# Reshaping a minibinder against 4,5-DOPA dioxygenase extradiol

Target, 4,5-DOPA dioxygenase extradiol from Bacillota (possibly a single domain): MIKPLFLAHGSPMMAIEQSVYTKFLNDLGRSINPKAIVVFTAHWTTETLTISASDAIYDTVYDFYGFPEELYKIKYPARGSSTIATKIKNKLINSGIDVKTDLTRGLDHGALTLLKHLYPKANIPVIQVSINYTLSIEQQIKIGNAIKELGSEDILILGSGNTVHNLRLVNFDSKAIDS

Starting minibinder: SMTPREELEEILEELFEAVENGDLERAVEAGERLEEFAREYGLPENIAAMIIPVLMTEGREIIESILDYFDAVQAQ

Predicted complex (target, then binder):
């Protein structure tokens, strides 16, 4: 049984950094051997809950600005899993949550930065799930309840929270973002 | 008096316990406290919307992980 994780993904620079935190992530990934990873990333927000459902190798969404040129060349060549994505979609639909699939969105830096340190070989299938903050609290609870047994199937559920680096870059009036 | 970390812990514990006991009304109230907490401390709405489904998936141990995330966000 694999327990879920909630981790700070740091700035995009974390993808190429070595620190106490990235060593912690590497050690953590060595201790957990999942069959697949379901990742919720703060940088994918949709008005209908959306699941990455391609079997292809992910492209990269360079969803940051003003960083060194080498960062825009970083790849994390994991594959998706349409089989696992369909299972998750069906669990969510059966719980009354509107769900659609996406076949083309690459990994954003919220997913990339954690996964690169947790599982540097990129050999574990990854399924991205968007955030739909327009849902009621009851519906958000239903999402969690619908997928809570994935850990018993050796699937890691990973929440990737954005950090102050994103807030700092746009934080000169953080309340304007809420409009 | 309660620190922001302690306040968040209380909210997350209440949310987890309410769902575990099947008490949807309590769970919704705790979720509303979480949303208000996120606004008060400048966390984006999508973080609160991610915390709730991830918290429900298992184990009190994820609460510590969320608290550590909050501390990291506040520590700049």
């Amino acid at each position: 049984m694999i327990k879920p994780l909630f981790l700070a993904h740091g700035s995009p620079m974390m993808a190429i950094e070595q620190s106490v935190y990235t060593k912690f992530l590497n050690d953590l990934g060595r201790s957990i051997n999942p069959k697949a990873i379901v990742v919720f990333t703060a940088h994918w927000t949709t008005e209908t809950l959306t699941i990455s459902a391609s079997d292809a190798i992910y492209d990269t969404v360079y969803d940051f600005y003003g960083f060194p040129e080498e960062l825009y060349k970083i790849k994390y060549p994991a594959r998706g899993s349409s089989t696992i994505a369909t299972k998750i979609k069906n669990k969510l639909i059966n719980s009354g949550i509107d769900v659609k699939t996406d076949l083309t969105r690459g990994l954003d830096h919220g997913a990339l930065t954690l996964l690169k340190h947790l599982y540097p070989k990129a050999n574990i299938p990854v399924i991205q799930v968007s955030i739909n903050y327009t849902l009621s609290i009851e519906q958000q609870i239903k999402i969690g309840n619908a997928i809570k047994e994935l850990g018993s199937e050796d699937i890691l559920i990973l929440g990737s929270g954005n950090t102050v680096h994103n807030l700092r870059l746009v934080n000169f009036d953080s309340k304007a973002i809420d409009s | 008096s309660m620190t922001p970390r302690e306040e968040l812990e209380e909210i997350l514990e209440e949310l987890f316990e309410a769902v575990e006991n099947g008490d949807l009304e309590r769970a919704v109230e705790a979720g509303e406290r979480l949303e208000e907490f996120a606004r008060e401390y400048g966390l984006p709405e999508n973080i609160a919307a991610m915390i709730i489904p991830v918290l429900m998936t298992e184990g009190r141990e994820i609460i510590e992980s969320i608290l550590d995330y909050f501390d990291a966000v506040q520590a700049q």

Every structure and every effect on binding below is a computational prediction, not a measurement.

## Helices 2, 3 and 4 of the binder

The first variant put E32N/I52M/Y69F on the binder, and predicted affinity decreased relative to the starting design. N32 barely reached the target's I137, where the glutamate had rested, and M52 kept the target's Q140 and I141 but also let go of I137. In helix 4, F69 still lay against the target's F6, but traded A8 for T163 and lost the tyrosine's hydrogen bond to the N162 backbone. Either region could have been responsible, and the starting design remained the incumbent.

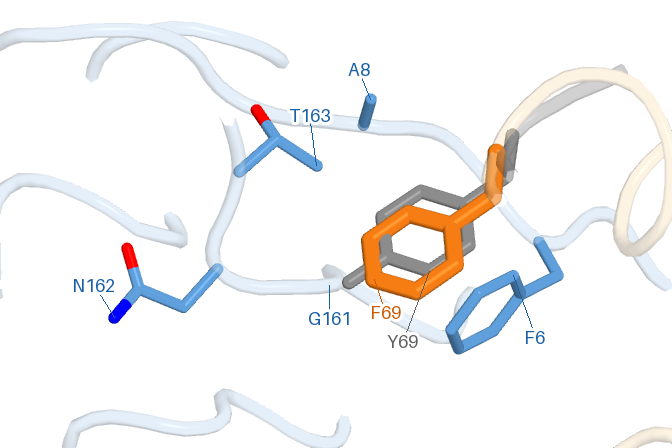
Y69F beside the target's F6, A8 and G161 to T163, with the old side chain in gray, the new one in orange and target residues in blue. In every panel, a dashed line is a polar contact in that particular model; the text counts only contacts that most of the models share.

P53I/Y69W yielded a tighter predicted binder. In helix 3, I53 kept the proline's contacts with the target's Q140 and I143 and added F40. W69 covered the target's F6, A8 and G161 without the N162 hydrogen bond, while the binder's E45 and N46 gained hydrogen bonds to the target's Y133 and T45. Isoleucine restores a backbone NH to the helix and tryptophan offers a broad nonpolar face, so either may have helped. Both were carried into the new incumbent.

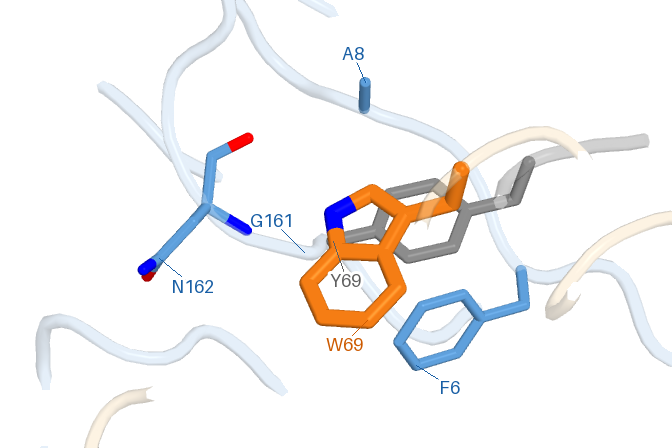
Y69W with the target's F6, A8, G161 and N162.

## Helix 3 and the residues around it

With T57A applied, modelled binding was enhanced, and the replacement was kept. The threonine had touched the target's G144, I147, K148 and I157. Alanine retained only G144 and I147, and the binder's neighbouring E58 picked up I157. Alanine suits a helix better than threonine and brings no hydroxyl to bury against isoleucines, which may explain a gain made with less contact.

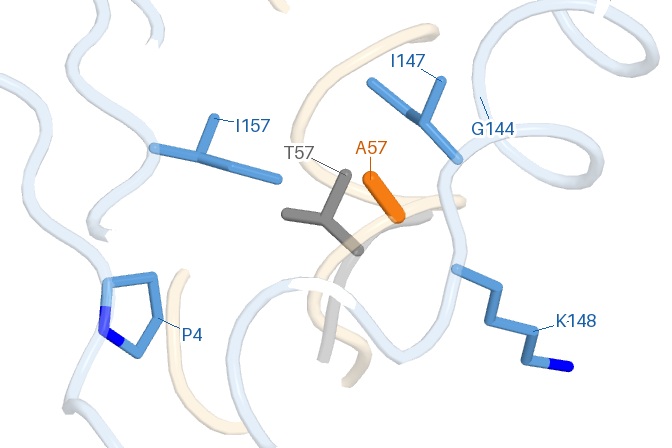
T57A among the target's P4, G144, I147, K148 and I157.

The likely effect of N46G was that binding got neither stronger nor weaker. The asparagine had hydrogen-bonded to the backbone of the target's A42 and nestled against T45, I131 and Y133, whereas glycine only grazed the last two. That well-connected side chain was apparently dispensable, though the incumbent kept it.

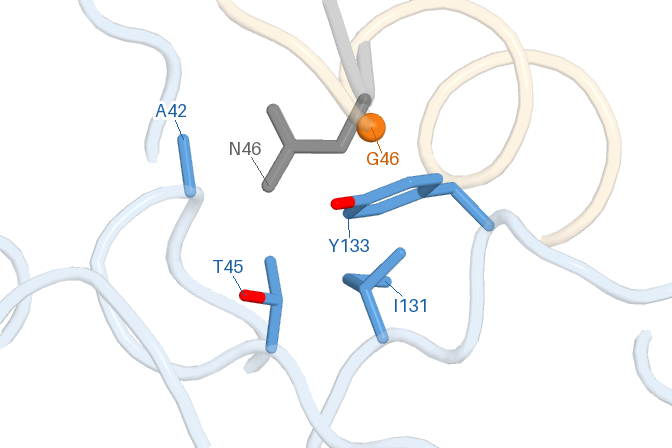
N46G near the target's A42, T45, I131 and Y133.

Variant E45L matched the incumbent in predicted affinity and was set aside. Leucine leaned on the target's Y133 just as glutamate had, suggesting that this contact did not depend on charge.

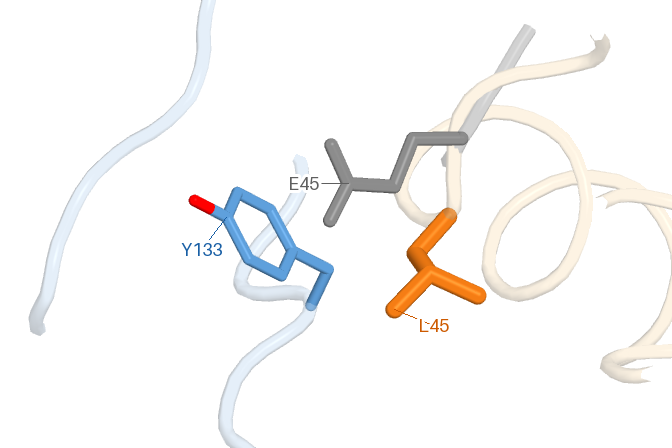
E45L next to the target's Y133.

E32Y, in helix 2, yielded a binder computed to be equivalent to the incumbent. Tyrosine took over the glutamate's contact with the target's I137 and found no further partner. With nothing apparent to show for the larger ring, E32 stayed.

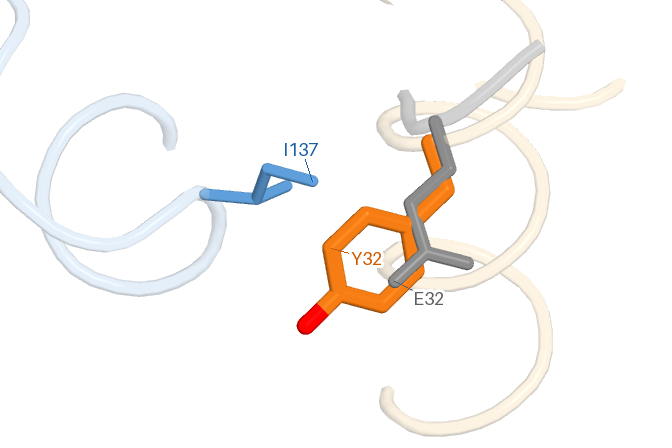
E32Y next to the target's I137.

With P44N applied in the loop before helix 3, predicted binding was maintained. Proline had touched the target's N162 and T163, while asparagine met A42 instead. The exchange seemed to be an even one, and the incumbent was unchanged.

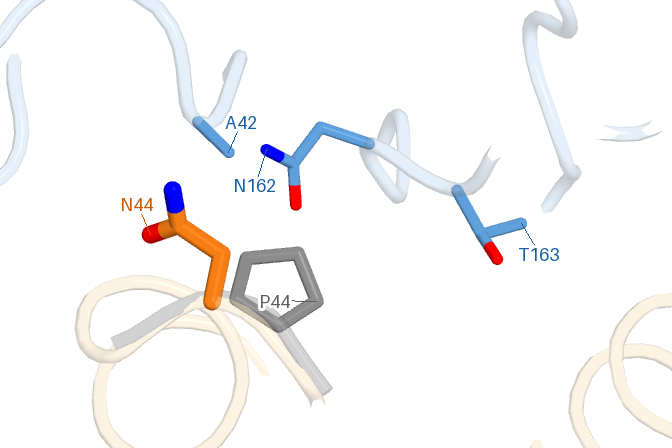
P44N with the target's A42, N162 and T163.

The likely effect of M50L/A57I/Q76V was no real change in binding, and none was adopted. L50 held on to the target's F6, F40, T41 and I131 but fell short of A42, G159 and S160, which the longer methionine had reached. I57 added the target's F40 and I157, and V76 gave up a faint contact with N162. Gains and losses may have cancelled. Still, position 57 could accommodate a branched side chain in this setting, so alanine's earlier advantage was probably not just about size.

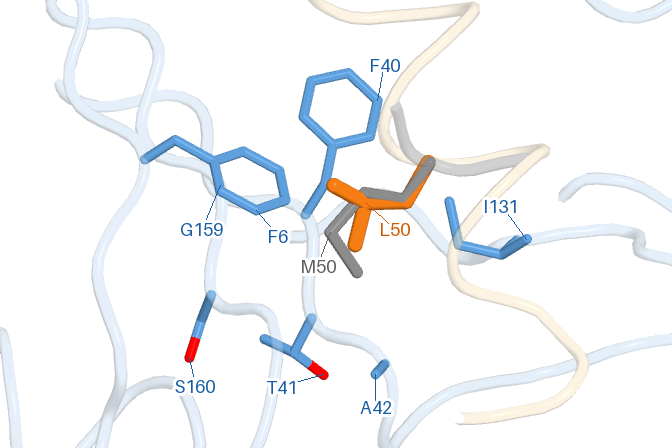
M50L among the target's F6, F40, T41, A42, I131, G159 and S160.

## Around the target's P4 and F6

Variant I62L/W69L showed a large drop in predicted affinity and was discarded. L62 stayed on the target's P4 but moved from F6 to L5. L69 still touched the target's F6 and A8, but lost the tryptophan's reach to L7 and G161. A new salt bridge from the binder's E61 to the target's K3 did not make up the difference. Thinner coverage of this nonpolar stretch is a plausible cause, although neither replacement was tested alone.

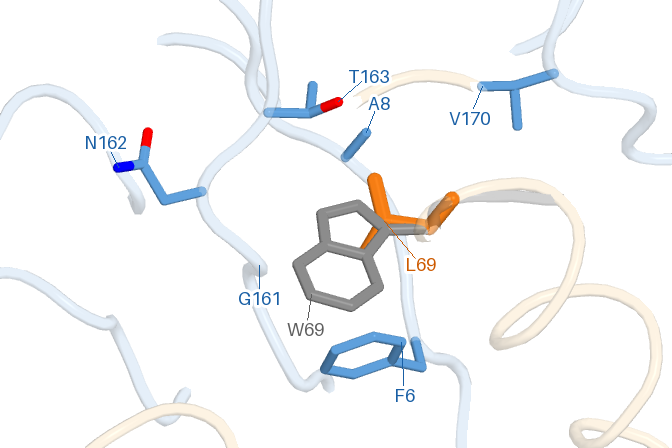
W69L, with the old binder laid onto the new pose, near the target's F6, A8, G161 to T163 and V170.

I51T yielded a binder modelled as on a par with the incumbent. The smaller, more polar threonine barely brushed the target's F6, against which isoleucine had packed. Position 51 looked like a minor contributor among the binder residues surrounding that ring, and I51 was retained.

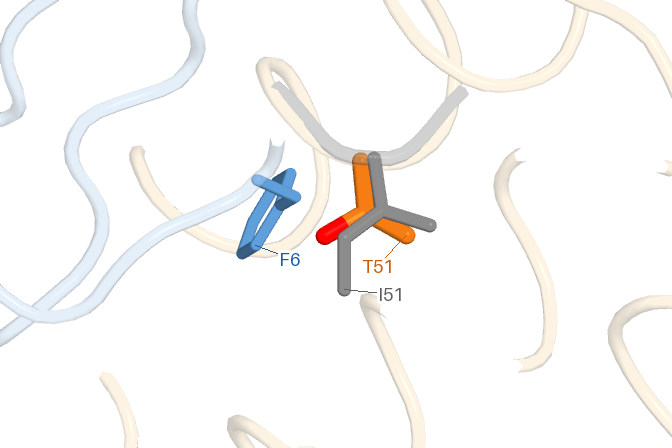
I51T beside the target's F6.

With E61H applied, binding was presumably maintained. Histidine settled against the target's P4, which glutamate had only grazed. The closer contact brought no predicted benefit, so E61 stayed.

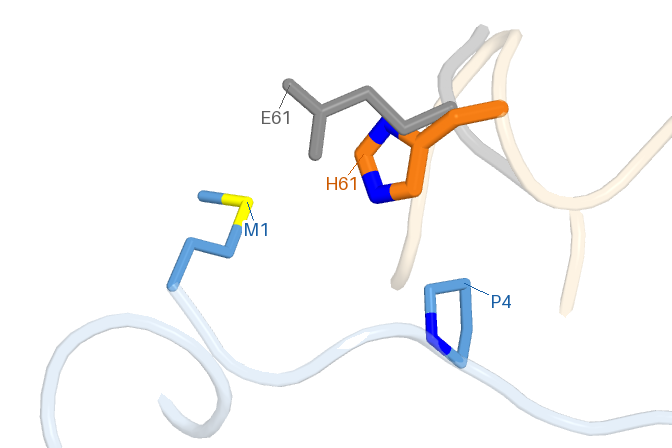
E61H near the target's M1 and P4.

## Along the face of helix 3

The likely effect of N46L/I53L/A57G was much weaker binding. The binder shifted on the target, and none of the new residues held a steady contact. Gone were position 46's hold around the target's A42, position 53's on F40, Q140 and I143, and position 57's on G144 and I147. The binder's M50 also lost the target's F40 and T41. Leucine's different branching or glycine's loosening of the helix could have unseated this face, but the effects could not be separated. The incumbent stood.

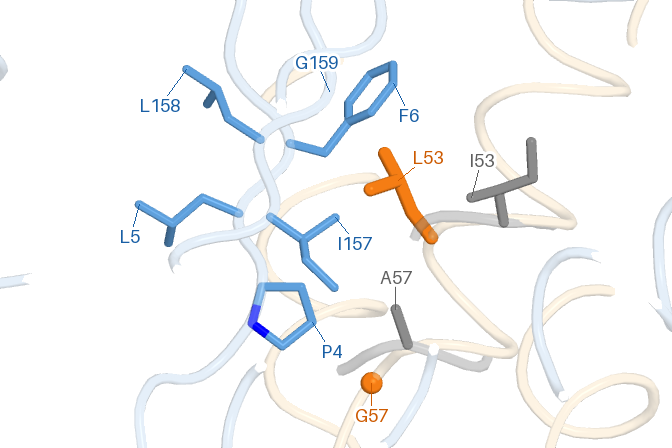
I53L and A57G, with the old binder laid onto the new pose, near the target's P4, L5, F6, I157, L158 and G159.

Variant M56L left predicted affinity level with the incumbent and was not taken up. Leucine met the same target residues as methionine, I141 and G144, so either nonpolar side chain seemed adequate for this patch of target helix.

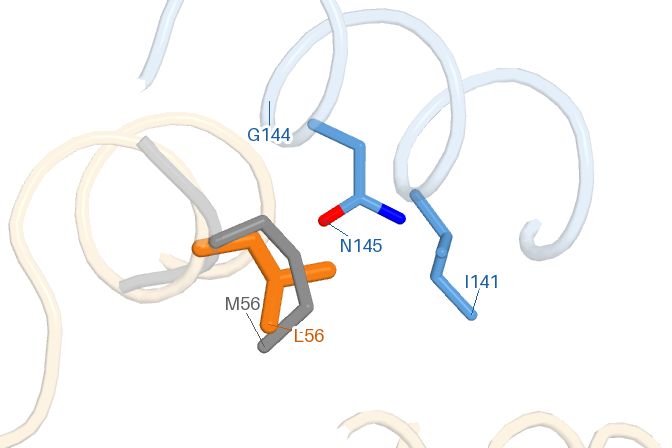
M56L with the target's I141, G144 and N145.

M50A/E58N/I62P yielded a looser predicted binder and was dropped. A50 kept only the target's F6 and I131, abandoning F40, T41, A42, G159 and S160. N58 lost the target's I157, and P62 lost F6 while placing a helix-disrupting residue in helix 4. Emptying the methionine's pocket may well have hurt, but the proline was an equally credible suspect.

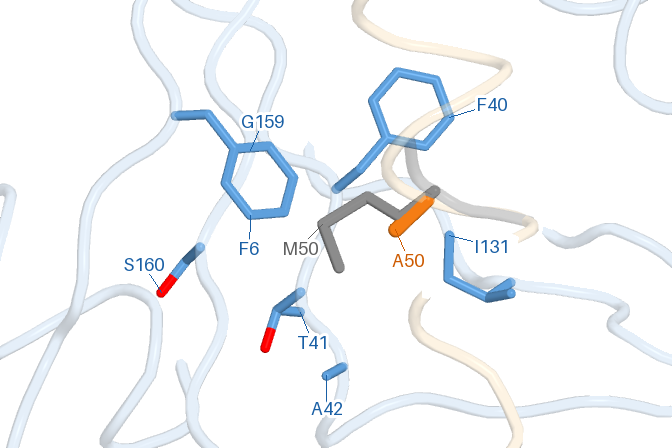
M50A among the target's F6, F40, T41, A42, I131, G159 and S160.

With E45P/N46E/E58G applied, computed binding was enhanced, and all three entered the incumbent. P45 still rested on the target's Y133. E46 lay against the target's A42, T45 and I131 without the asparagine's backbone hydrogen bond, and G58 left I157 and barely met P4. Nearby, the binder's E61 formed a salt bridge with the target's K3, and A57 moved from the target's G144 and I147 to K148. These contacts did not clearly explain the gain. Proline and glutamate both suit the first turn of a helix, so a steadier start to helix 3 is one possibility.

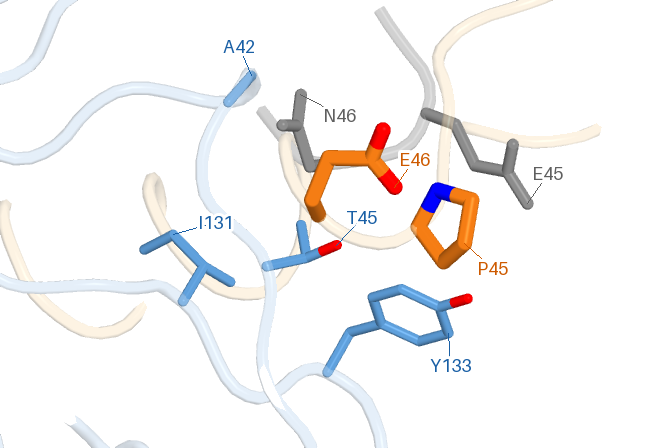
N46E and E45P with the target's A42, T45, I131 and Y133.

## The flanking helices

The likely effect of L15Y/E32I/I66Y was that binding got far weaker, and the variant was not kept. In helix 1, Y15 pressed on the target's I141, which leucine had barely reached, while the binder's V19 lost that contact. I32 only skimmed the target's I137. Y66 remained on the target's F6, but the binder's I62 lost L5 and W69 lost a hydrogen bond to the G161 backbone. The bulky tyrosines may have displaced their neighbours, though no replacement could be singled out.

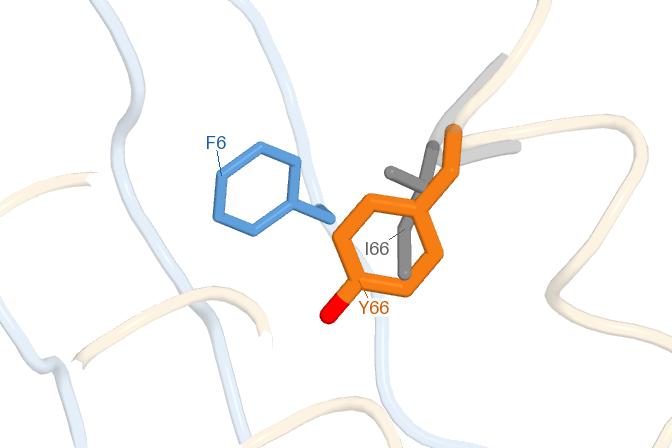
I66Y beside the target's F6.

## The whole interface

The best design carried E45P/N46E/P53I/T57A/E58G/Y69W and was predicted to bind far better than the start, with a confidently modelled interface.

Its sequence: SMTPREELEEILEELFEAVENGDLERAVEAGERLEEFAREYGLPPEIAAMIIIVLMAGGREIIESILDWFDAVQAQ

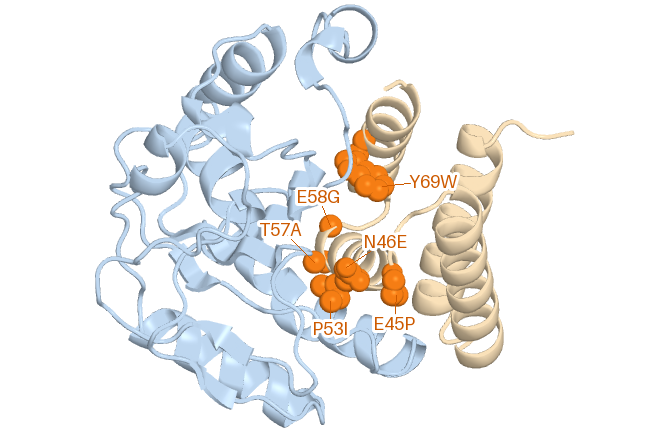
The final complex, with the target in pale blue, the binder in pale orange and side chains that differ from the start as orange spheres.

## What this target wants from a binder

The predictions favored nonpolar coverage of the target's strands around F6 and F40, and of its helix from I137 to K148. On binder helix 3, that meant a long side chain such as M50 reaching between F6, F40 and I131, with I53 against F40, Q140 and I143, and I52 and M56 lying along the target helix. Leucine served at 56 and was tolerated at 50 alongside other replacements. Alanine over threonine at 57 was the only predicted gain traced to a single replacement.

On helix 4, the predictions favored a large aromatic, W69, across the target's F6, A8 and G161, supported by I62 and I66, with S65 hydrogen-bonding to the F6 backbone. P45, E46 and G58 were favored as a set. Binder positions 32, 44, 45, 46, 51 and 61 each accepted a quite different side chain with little predicted change, so an extra contact or hydrogen bond there was a poor guide to improvement.

The combinations to avoid, by these predictions, were those that shrank the binder's M50 or W69 while altering I62, put leucines at 46 and 53 with glycine at 57, or placed tyrosines at 15 and 66 with isoleucine at 32. N32, M52 and F69 together were also disfavored. Each warning applies to the combination, since none of those replacements was tried alone.